The target is a PWI domain protein, annotated as a splicing factor, from the fungal family Botryosphaeriaceae. Its site is a mostly helical surface where hydrophobic side chains lie beside acidic ones.

The target sequence: MKLLKSTKFPPEFEEKVDTTKVQMDIMKKWIATKIQQILENDDDMVVDFVYNLLDGERYPDPKKLQIALGGFLHEDAPRFVKEFWSLCLSAQSNKDTLGVPRELLEMKKDEMKQDKVRRIHPV

The starting binder, a helical miniprotein of 75 residues: SLRRRIERIIEKLIRLAVRRRRGPPNEGIDMFMRFLMRELEASIREARRRGDRSARAAIAIAEELLRELRRLLRQ

Modelled complex:
Amino acid sequence: MKLLKSTKFPPEFEEKVDTTKVQMDIMKKWIATKIQQILENDDDMVVDFVYNLLDGERYPDPKKLQIALGGFLHEDAPRFVKEFWSLCLSAQSNKDTLGVPRELLEMKKDEMKQDKVRRIHPV
Amino acid sequence: SLRRRIERIIEKLIRLAVRRRRGPPNEGIDMFMRFLMRELEASIREARRRGDRSARAAIAIAEELLRELRRLLRQ
Repeated sequence: MKLLKSTKFPPEFEEKVDTTKVQMDIMKKWIATKIQQILENDDDMVVDFVYNLLDGERYPDPKKLQIALGGFLHEDAPRFVKEFWSLCLSAQSNKDTLGVPRELLEMKKDEMKQDKVRRIHPV
Repeated sequence: SLRRRIERIIEKLIRLAVRRRRGPPNEGIDMFMRFLMRELEASIREARRRGDRSARAAIAIAEELLRELRRLLRQ
């Protein structure tokens, strides 16, 4: 409770996410990739912990998620949760993507472009 | 394998317990430890249900660790 009162949170945390409008399997894949990047290892137990914090929650609380992750992600926890929340809000509002964040679709296109450049110019 | 999973959870819990003793209180660390204790208990139950003899030593260590951690996290 004390940490909740003293911590500044982005204004988007006041907007609710209804997980039934978000492809949470896709979000879980993003979570796994991002946490492994931050921790620089394949720590599936931290990833499973984050999944557990989200499971059974139709309307998750991003402030509590950030606090729970502060001990592992430290200064990366606010950035991680802010990005996660922004993606969920994007997915929820975009009917054309059926609950997939548009940002992840654009990242996939960019990865395909980068992979093609590598194959053309192998070192 | 369930033996390997039990061993990995034991190792992680030991590292977290050391961190908990040496550092300032951290609600997220305690939540993670409690989560892993539940995962460990579930893995022990499954190993026993399958009759997995290769996990017997790991289970014995895990059960002793769980006893210690329940005392540590009693609040």

All structures and binding effects here come from computation, not experiment.

The binder's first helix sets Arg8, Ile9 and Lys12 against target Met45, with Arg8 and Lys12 forming salt bridges to target Asp44 and Asp43. Its Arg19 hydrogen-bonds to the backbone of target Gly71. From the second helix, Ile29, Met31, Phe32, Phe35 and Leu36 cover a patch around target Met45, Phe49 and Phe72. Mutations are always in the binder, and each design is compared with the best so far, the working design.

How would you rate p.Asn26Gln + p.Ser43Leu + p.Leu65Val + p.Leu66Ile: helpful, harmful or neutral? Neutral, by prediction. In the binder's loop, glutamine only grazes target Gly71, as the shorter asparagine does. The other positions make no lasting contact before or after, so the interface has little reason to change. The starting binder remains the working design.

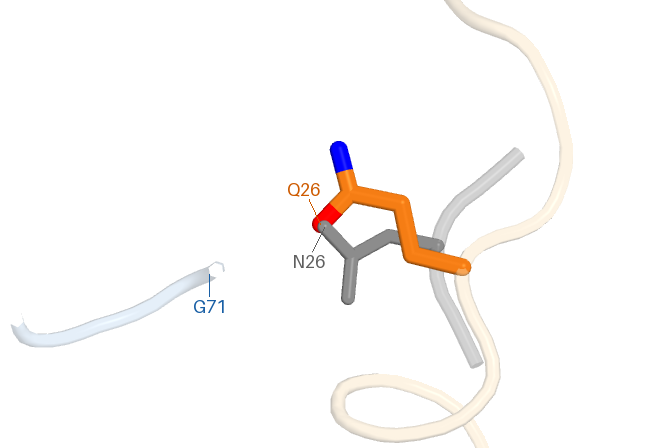
The p.Asn26Gln mutation beside target Gly71, with the old side chain gray, the new one orange and the target blue. Only one of the repeated predictions is pictured each time, with dashes for its possible hydrogen bonds; the text counts only contacts that most of the models share.

Could p.Arg19Tyr + p.Phe32Leu + p.Phe35Tyr weaken the interaction? Yes, it is predicted to weaken it greatly, leaving no reliable pose. Binder Phe32 normally nestles among target Met45, Val46, Phe49 and Phe72, a space leucine may underfill. Tyrosine adds a hydroxyl where binder Phe35 meets target Asp48, Phe49 and Asn52, and the Arg19 side chain is replaced too. Any of these could contribute.

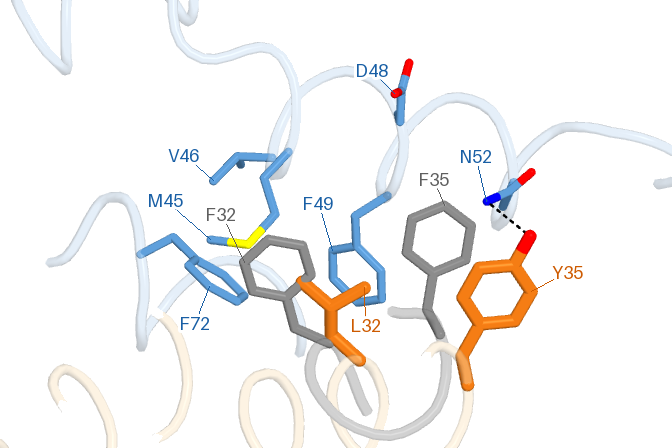
The p.Phe32Leu + p.Phe35Tyr mutations with target Met45, Val46, Asp48, Phe49, Asn52 and Phe72.

Does p.Lys12Ala + p.Asn26Val + p.Phe35Met raise, lower or preserve binding? It lowers predicted binding sharply, and the binder cannot be placed with confidence. Alanine has no charge to pair with target Asp43, while methionine swaps the flat ring against target Phe49 for a flexible chain. Both seem likelier causes than the change at the peripheral loop position.

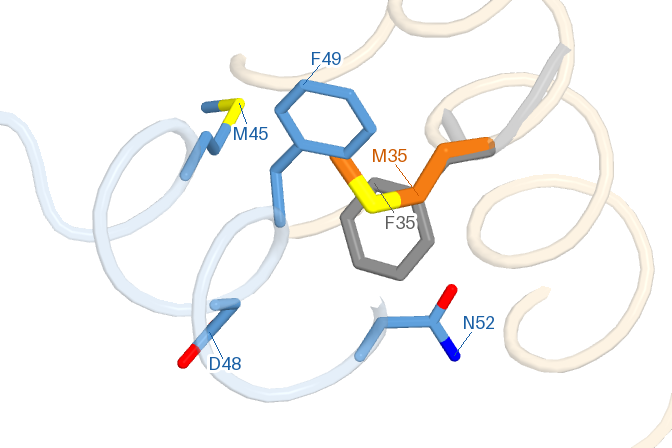
The p.Phe35Met mutation, overlaid on the earlier pose, with target Met45, Asp48, Phe49 and Asn52.

Is binding lower or higher after p.Ile9Thr + p.Leu16Glu + p.Ile29Val? Lower, in the model. The smaller Thr9 now only brushes target Met45, and Val29 similarly draws back from target Gly71 and Phe72. Glu16, like the leucine before it, hardly reaches that phenylalanine. Binder Arg19 gains contact with it, but apparently too little to offset the thinner hydrophobic packing.

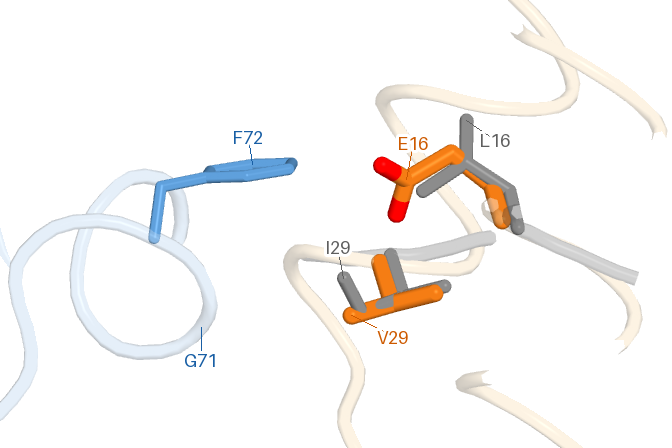
The p.Ile29Val + p.Leu16Glu mutations near target Gly71 and Phe72.

So if I introduce p.Arg8Ala + p.Ile9Pro + p.Phe32Leu, does binding go down? Yes, predicted binding drops steeply, with no dependable pose. Alanine cannot keep the salt bridge to target Asp44, and proline, lacking a backbone amide hydrogen, may distort the first helix where it meets target Met45. With the ring at binder position 32 also gone, the causes cannot be separated.

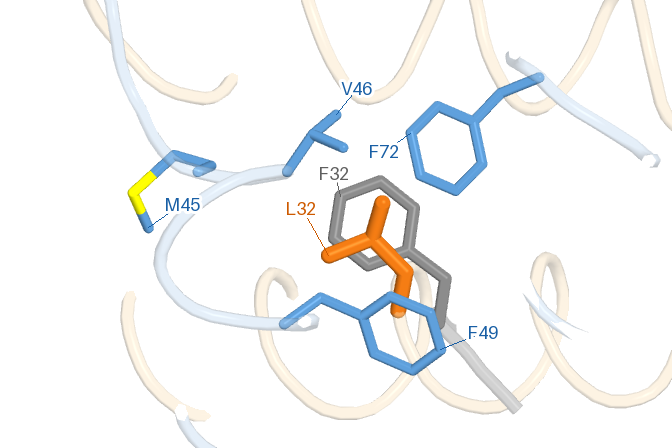
The p.Phe32Leu mutation among target Met45, Val46, Phe49 and Phe72.

Would p.Leu16Tyr + p.Arg19His + p.Ile29Tyr + p.Phe35Asp hurt the binder's grip? Yes, the expected grip is far weaker, and no clear pose emerges. Aspartate puts a negative charge where binder Phe35 rests against target Asp48, inviting repulsion. The two tyrosines may also crowd target Phe72, and histidine has less reach than arginine toward the target backbone.

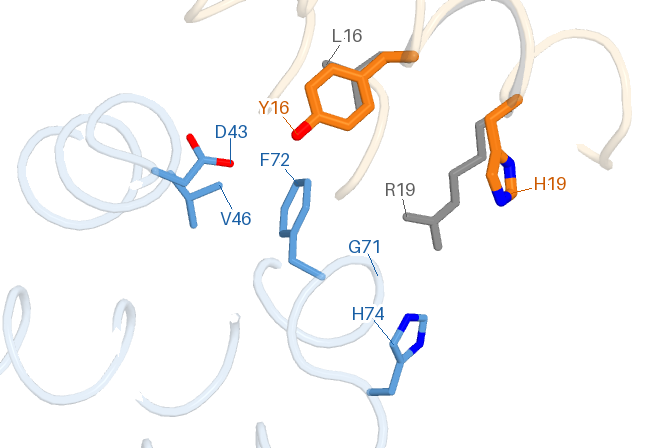
The p.Arg19His + p.Leu16Tyr mutations, overlaid on the earlier pose, with target Asp43, Val46, Gly71, Phe72 and His74.

Is p.Arg8Asp + p.Ile29Leu + p.Leu36Met helpful, harmful or neutral? Very harmful, the prediction says, and the binder's position becomes uncertain. Reversing the charge opposite target Asp44 replaces a salt bridge with likely repulsion. The other swaps stay hydrophobic, though they change the shapes offered to target Phe72 and Met45 and may share responsibility.

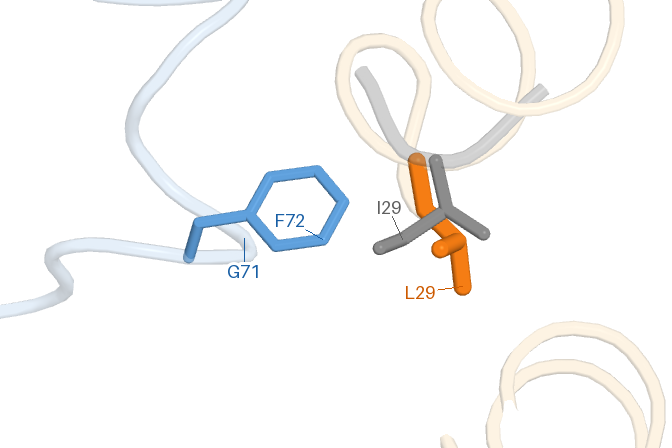
The p.Ile29Leu mutation beside target Gly71 and Phe72.

Could p.Glu11Ala + p.Arg19Asn + p.Gly23Glu weaken the interaction? Unlikely; it is predicted to strengthen it. Binder position 19 gives up its hydrogen bond to target Gly71, and none of the new residues holds a contact, so the interface does not explain the gain. Alanine and glutamate both suit helices and might steady the first one. This becomes the working design.

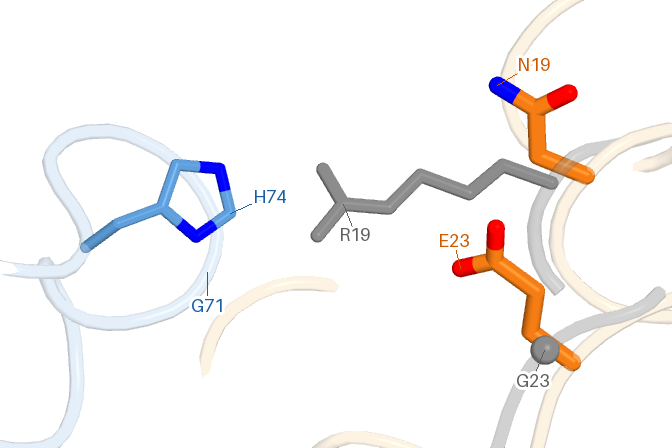
The p.Arg19Asn + p.Gly23Glu mutations near target Gly71 and His74.

Will p.Lys12Arg + p.Asn26Glu + p.Arg67Glu raise, lower or preserve binding? It raises computed binding. Arg12 keeps the salt bridge to target Asp43 and the packing against Met45, and its broad guanidinium group may engage the carboxylate better. Binder Glu26 still only skims target Gly71, and binder position 67 stays out of contact. No single mutation can claim the gain, and all three enter the working design.

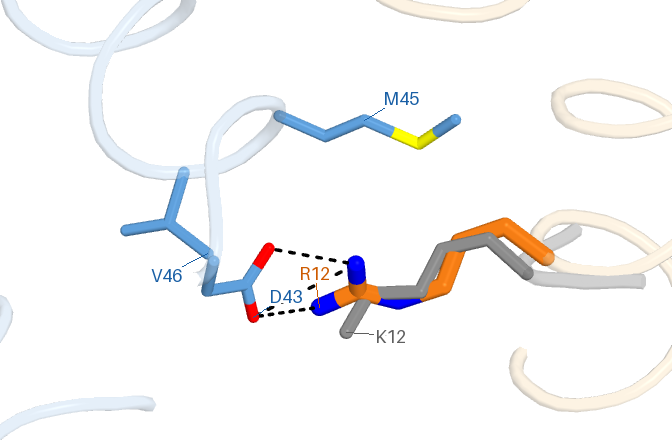
The p.Lys12Arg mutation with target Asp43, Met45 and Val46.

After p.Arg12Ala + p.Ile29Glu + p.Phe35Met + p.Leu36Phe, is binding lower or higher? Much lower, by prediction, with no trustworthy pose. The partner of target Asp43 disappears, an acid arrives beside target Phe72, and the ring on target Phe49 is lost. A new ring at binder position 36 does not rescue the design, and may be too bulky against target Met45.

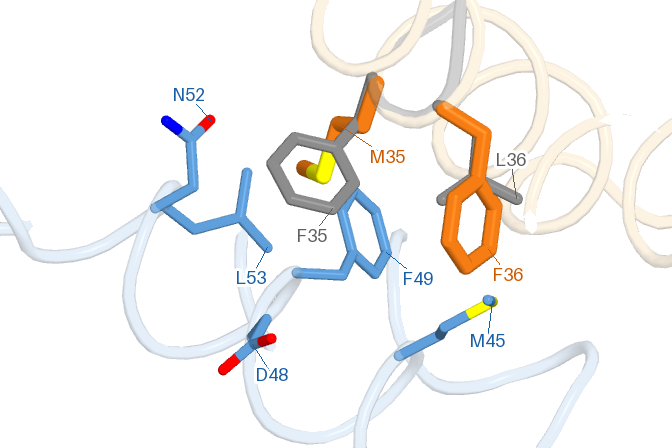
The p.Phe35Met + p.Leu36Phe mutations, overlaid on the earlier pose, with target Met45, Asp48, Phe49, Asn52 and Leu53.

If I make p.Glu27Phe + p.Phe32Ile + p.Phe35Asn, does binding go down? Yes, modelled binding falls a long way, and the pose is unresolved. In the working design, binder Glu27 lies against target Ile67, a plausible neighbor for phenylalanine. But both rings touching target Phe49 give way to smaller side chains, one of them polar, which probably outweighs any benefit.

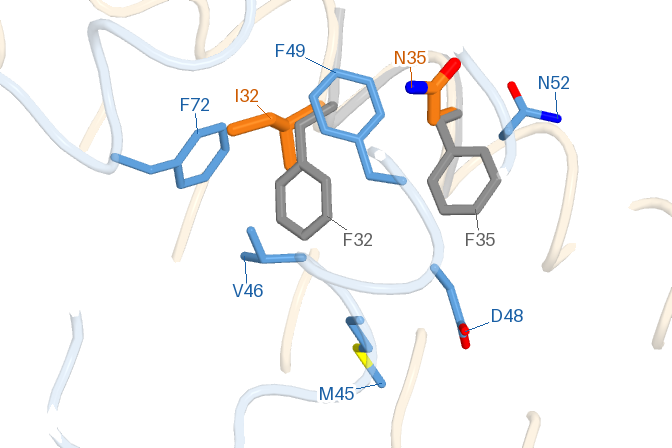
The p.Phe32Ile + p.Phe35Asn mutations, overlaid on the earlier pose, with target Met45, Val46, Asp48, Phe49, Asn52 and Phe72.

Would p.Arg8Lys + p.Phe32Val + p.Arg38Lys loosen the binder's grip? Yes, severely, according to the prediction, which finds no convincing pose. The lysines keep their positive charge but offer fewer hydrogen-bonding options, where Arg8 pairs with target Asp44 and Arg38 bonds to target Asn52. The larger chemical change is valine, which probably leaves a cavity between the target's hydrophobic residues.

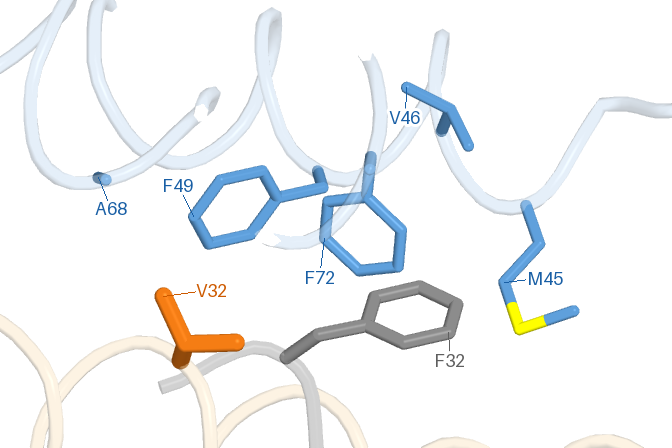
The p.Phe32Val mutation among target Met45, Val46, Phe49, Ala68 and Phe72.

How does p.Gly28Leu + p.Phe32Tyr + p.Phe35Met rate: helpful, harmful or neutral? Strongly harmful to predicted binding, with no settled pose. Binder Gly28 sits just off target Phe49, Ile67, Ala68 and Phe72, where leucine may not fit. Tyrosine keeps a ring at binder position 32 but brings a hydroxyl into greasy surroundings, and position 35 again loses its ring.

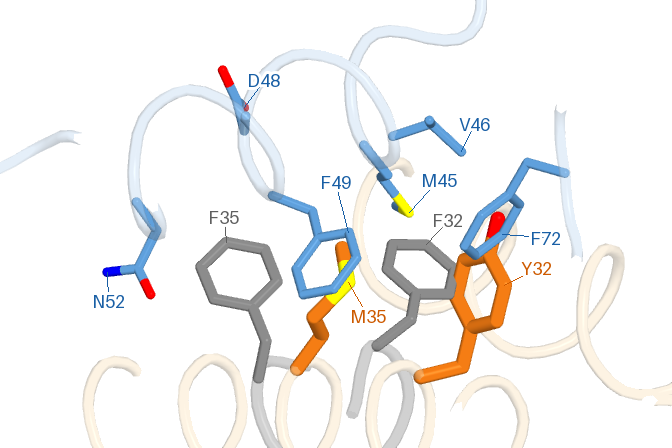
The p.Phe35Met + p.Phe32Tyr mutations, overlaid on the earlier pose, with target Met45, Val46, Asp48, Phe49, Asn52 and Phe72.

Might p.Arg8Met + p.Ile29Arg + p.Phe35Gln weaken the interaction? Yes, it is expected to weaken it drastically, and the binder has no assured placement. Methionine could still lean on target Met45 but cannot form a salt bridge with Asp44. Glutamine is a polar substitute for the ring against target Phe49. These changes obscure what arginine itself does beside target Gly71 and Phe72.

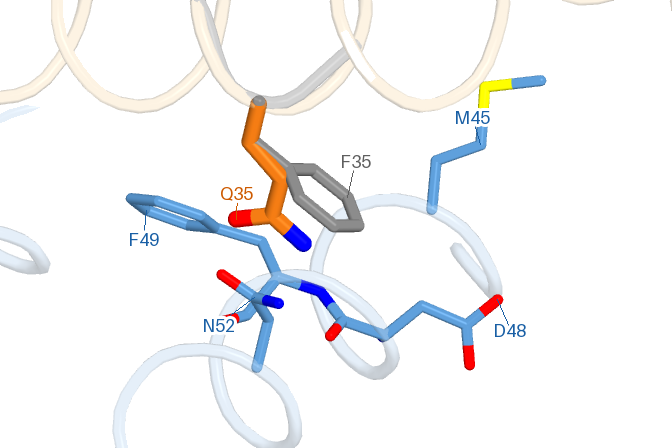
The p.Phe35Gln mutation, overlaid on the earlier pose, with target Met45, Asp48, Phe49 and Asn52.

Is binding raised, lowered or preserved by p.Glu27Leu + p.Phe32Met + p.Leu36Ile? It is greatly lowered in the model, again without a reliable pose. All three new residues are hydrophobic, so greasiness alone seems insufficient. Leucine could suit target Ile67, but methionine lacks the rigid face of binder Phe32, and isoleucine's branching near the backbone may fit target Met45 less well.

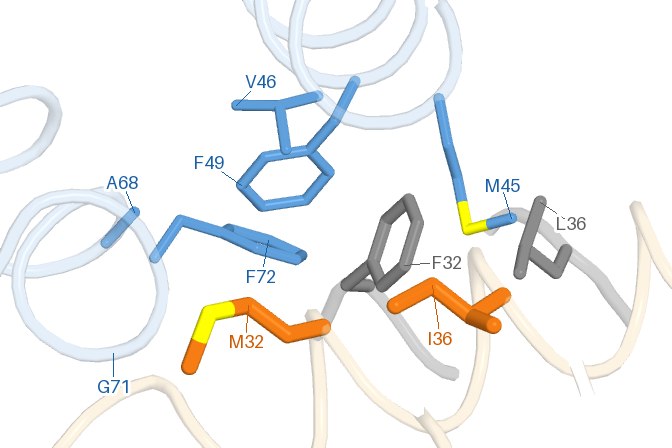
The p.Phe32Met + p.Leu36Ile mutations with target Met45, Val46, Phe49, Ala68, Gly71 and Phe72.

Is binding lower or higher with p.Arg15Ser + p.Asn19Glu + p.Ile29His + p.Ala60Arg? Lower, by computation. His29 still rests on target Gly71 and Phe72, as isoleucine does, and the other positions remain clear of the target. The contacts therefore give no evident reason, though a polar ring may fit less well, or serine may loosen the first helix.

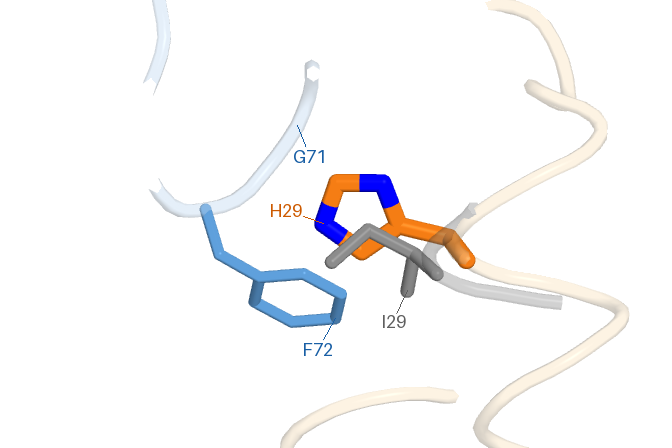
The p.Ile29His mutation beside target Gly71 and Phe72.

So if I introduce p.Pro24Gly + p.Ile29Lys + p.Ile61Glu + p.Leu66Ile, does binding go down? No, predicted binding goes up. Lys29 keeps the contact with target Gly71 and Phe72, plausibly through its methylene chain, and binder Met31 gains contact with target Lys64. The other three positions do not engage the target, although glycine may let the loop adjust. The gain belongs to the set, which becomes the working design.

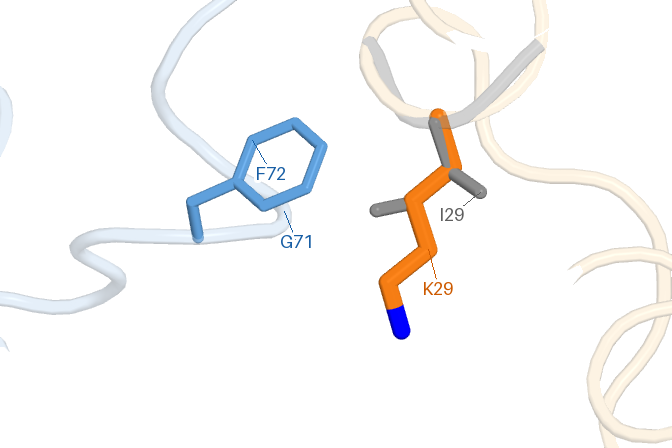
The p.Ile29Lys mutation beside target Gly71 and Phe72.

That design is the best overall, with a confidently modelled interface and far better predicted binding than the start. It carries p.Glu11Ala + p.Lys12Arg + p.Arg19Asn + p.Gly23Glu + p.Pro24Gly + p.Asn26Glu + p.Ile29Lys + p.Ile61Glu + p.Leu66Ile + p.Arg67Glu.

Its sequence: SLRRRIERIIARLIRLAVNRRREGPEEGKDMFMRFLMRELEASIREARRRGDRSARAAIAEAEELIEELRRLLRQ

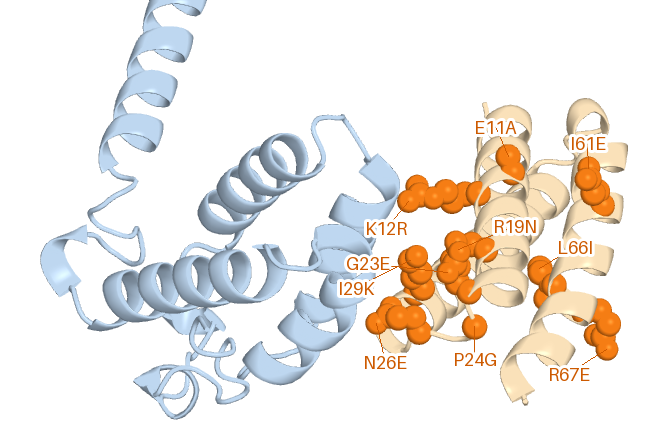
The whole final complex, with the target pale blue, the binder pale orange and side chains that differ from the start as orange spheres.

What, then, does this target want? The predictions favor phenylalanines at binder positions 32 and 35, the first among target Met45, Val46, Phe49 and Phe72, the second against Asp48, Phe49 and Asn52. Every design replacing either fares far worse, although always with other mutations present. They also favor arginines at binder positions 8 and 12, pairing with target Asp44 and Asp43 while flanking Met45.

Around this core, the favored binder keeps Leu36 on target Met45, Met31 on target Phe49, Lys64 and Ala68, Glu27 on target Ile67, and Arg38 bonded to target Asn52. Binder position 29 accepts isoleucine or lysine against target Gly71 and Phe72, though designs with the other replacements tried there all fare worse. The hydrogen bond from binder position 19 appears dispensable. The predictions argue against shrinking the two rings or making them polar, removing the positive charges facing the target's aspartates, or putting acids in their place.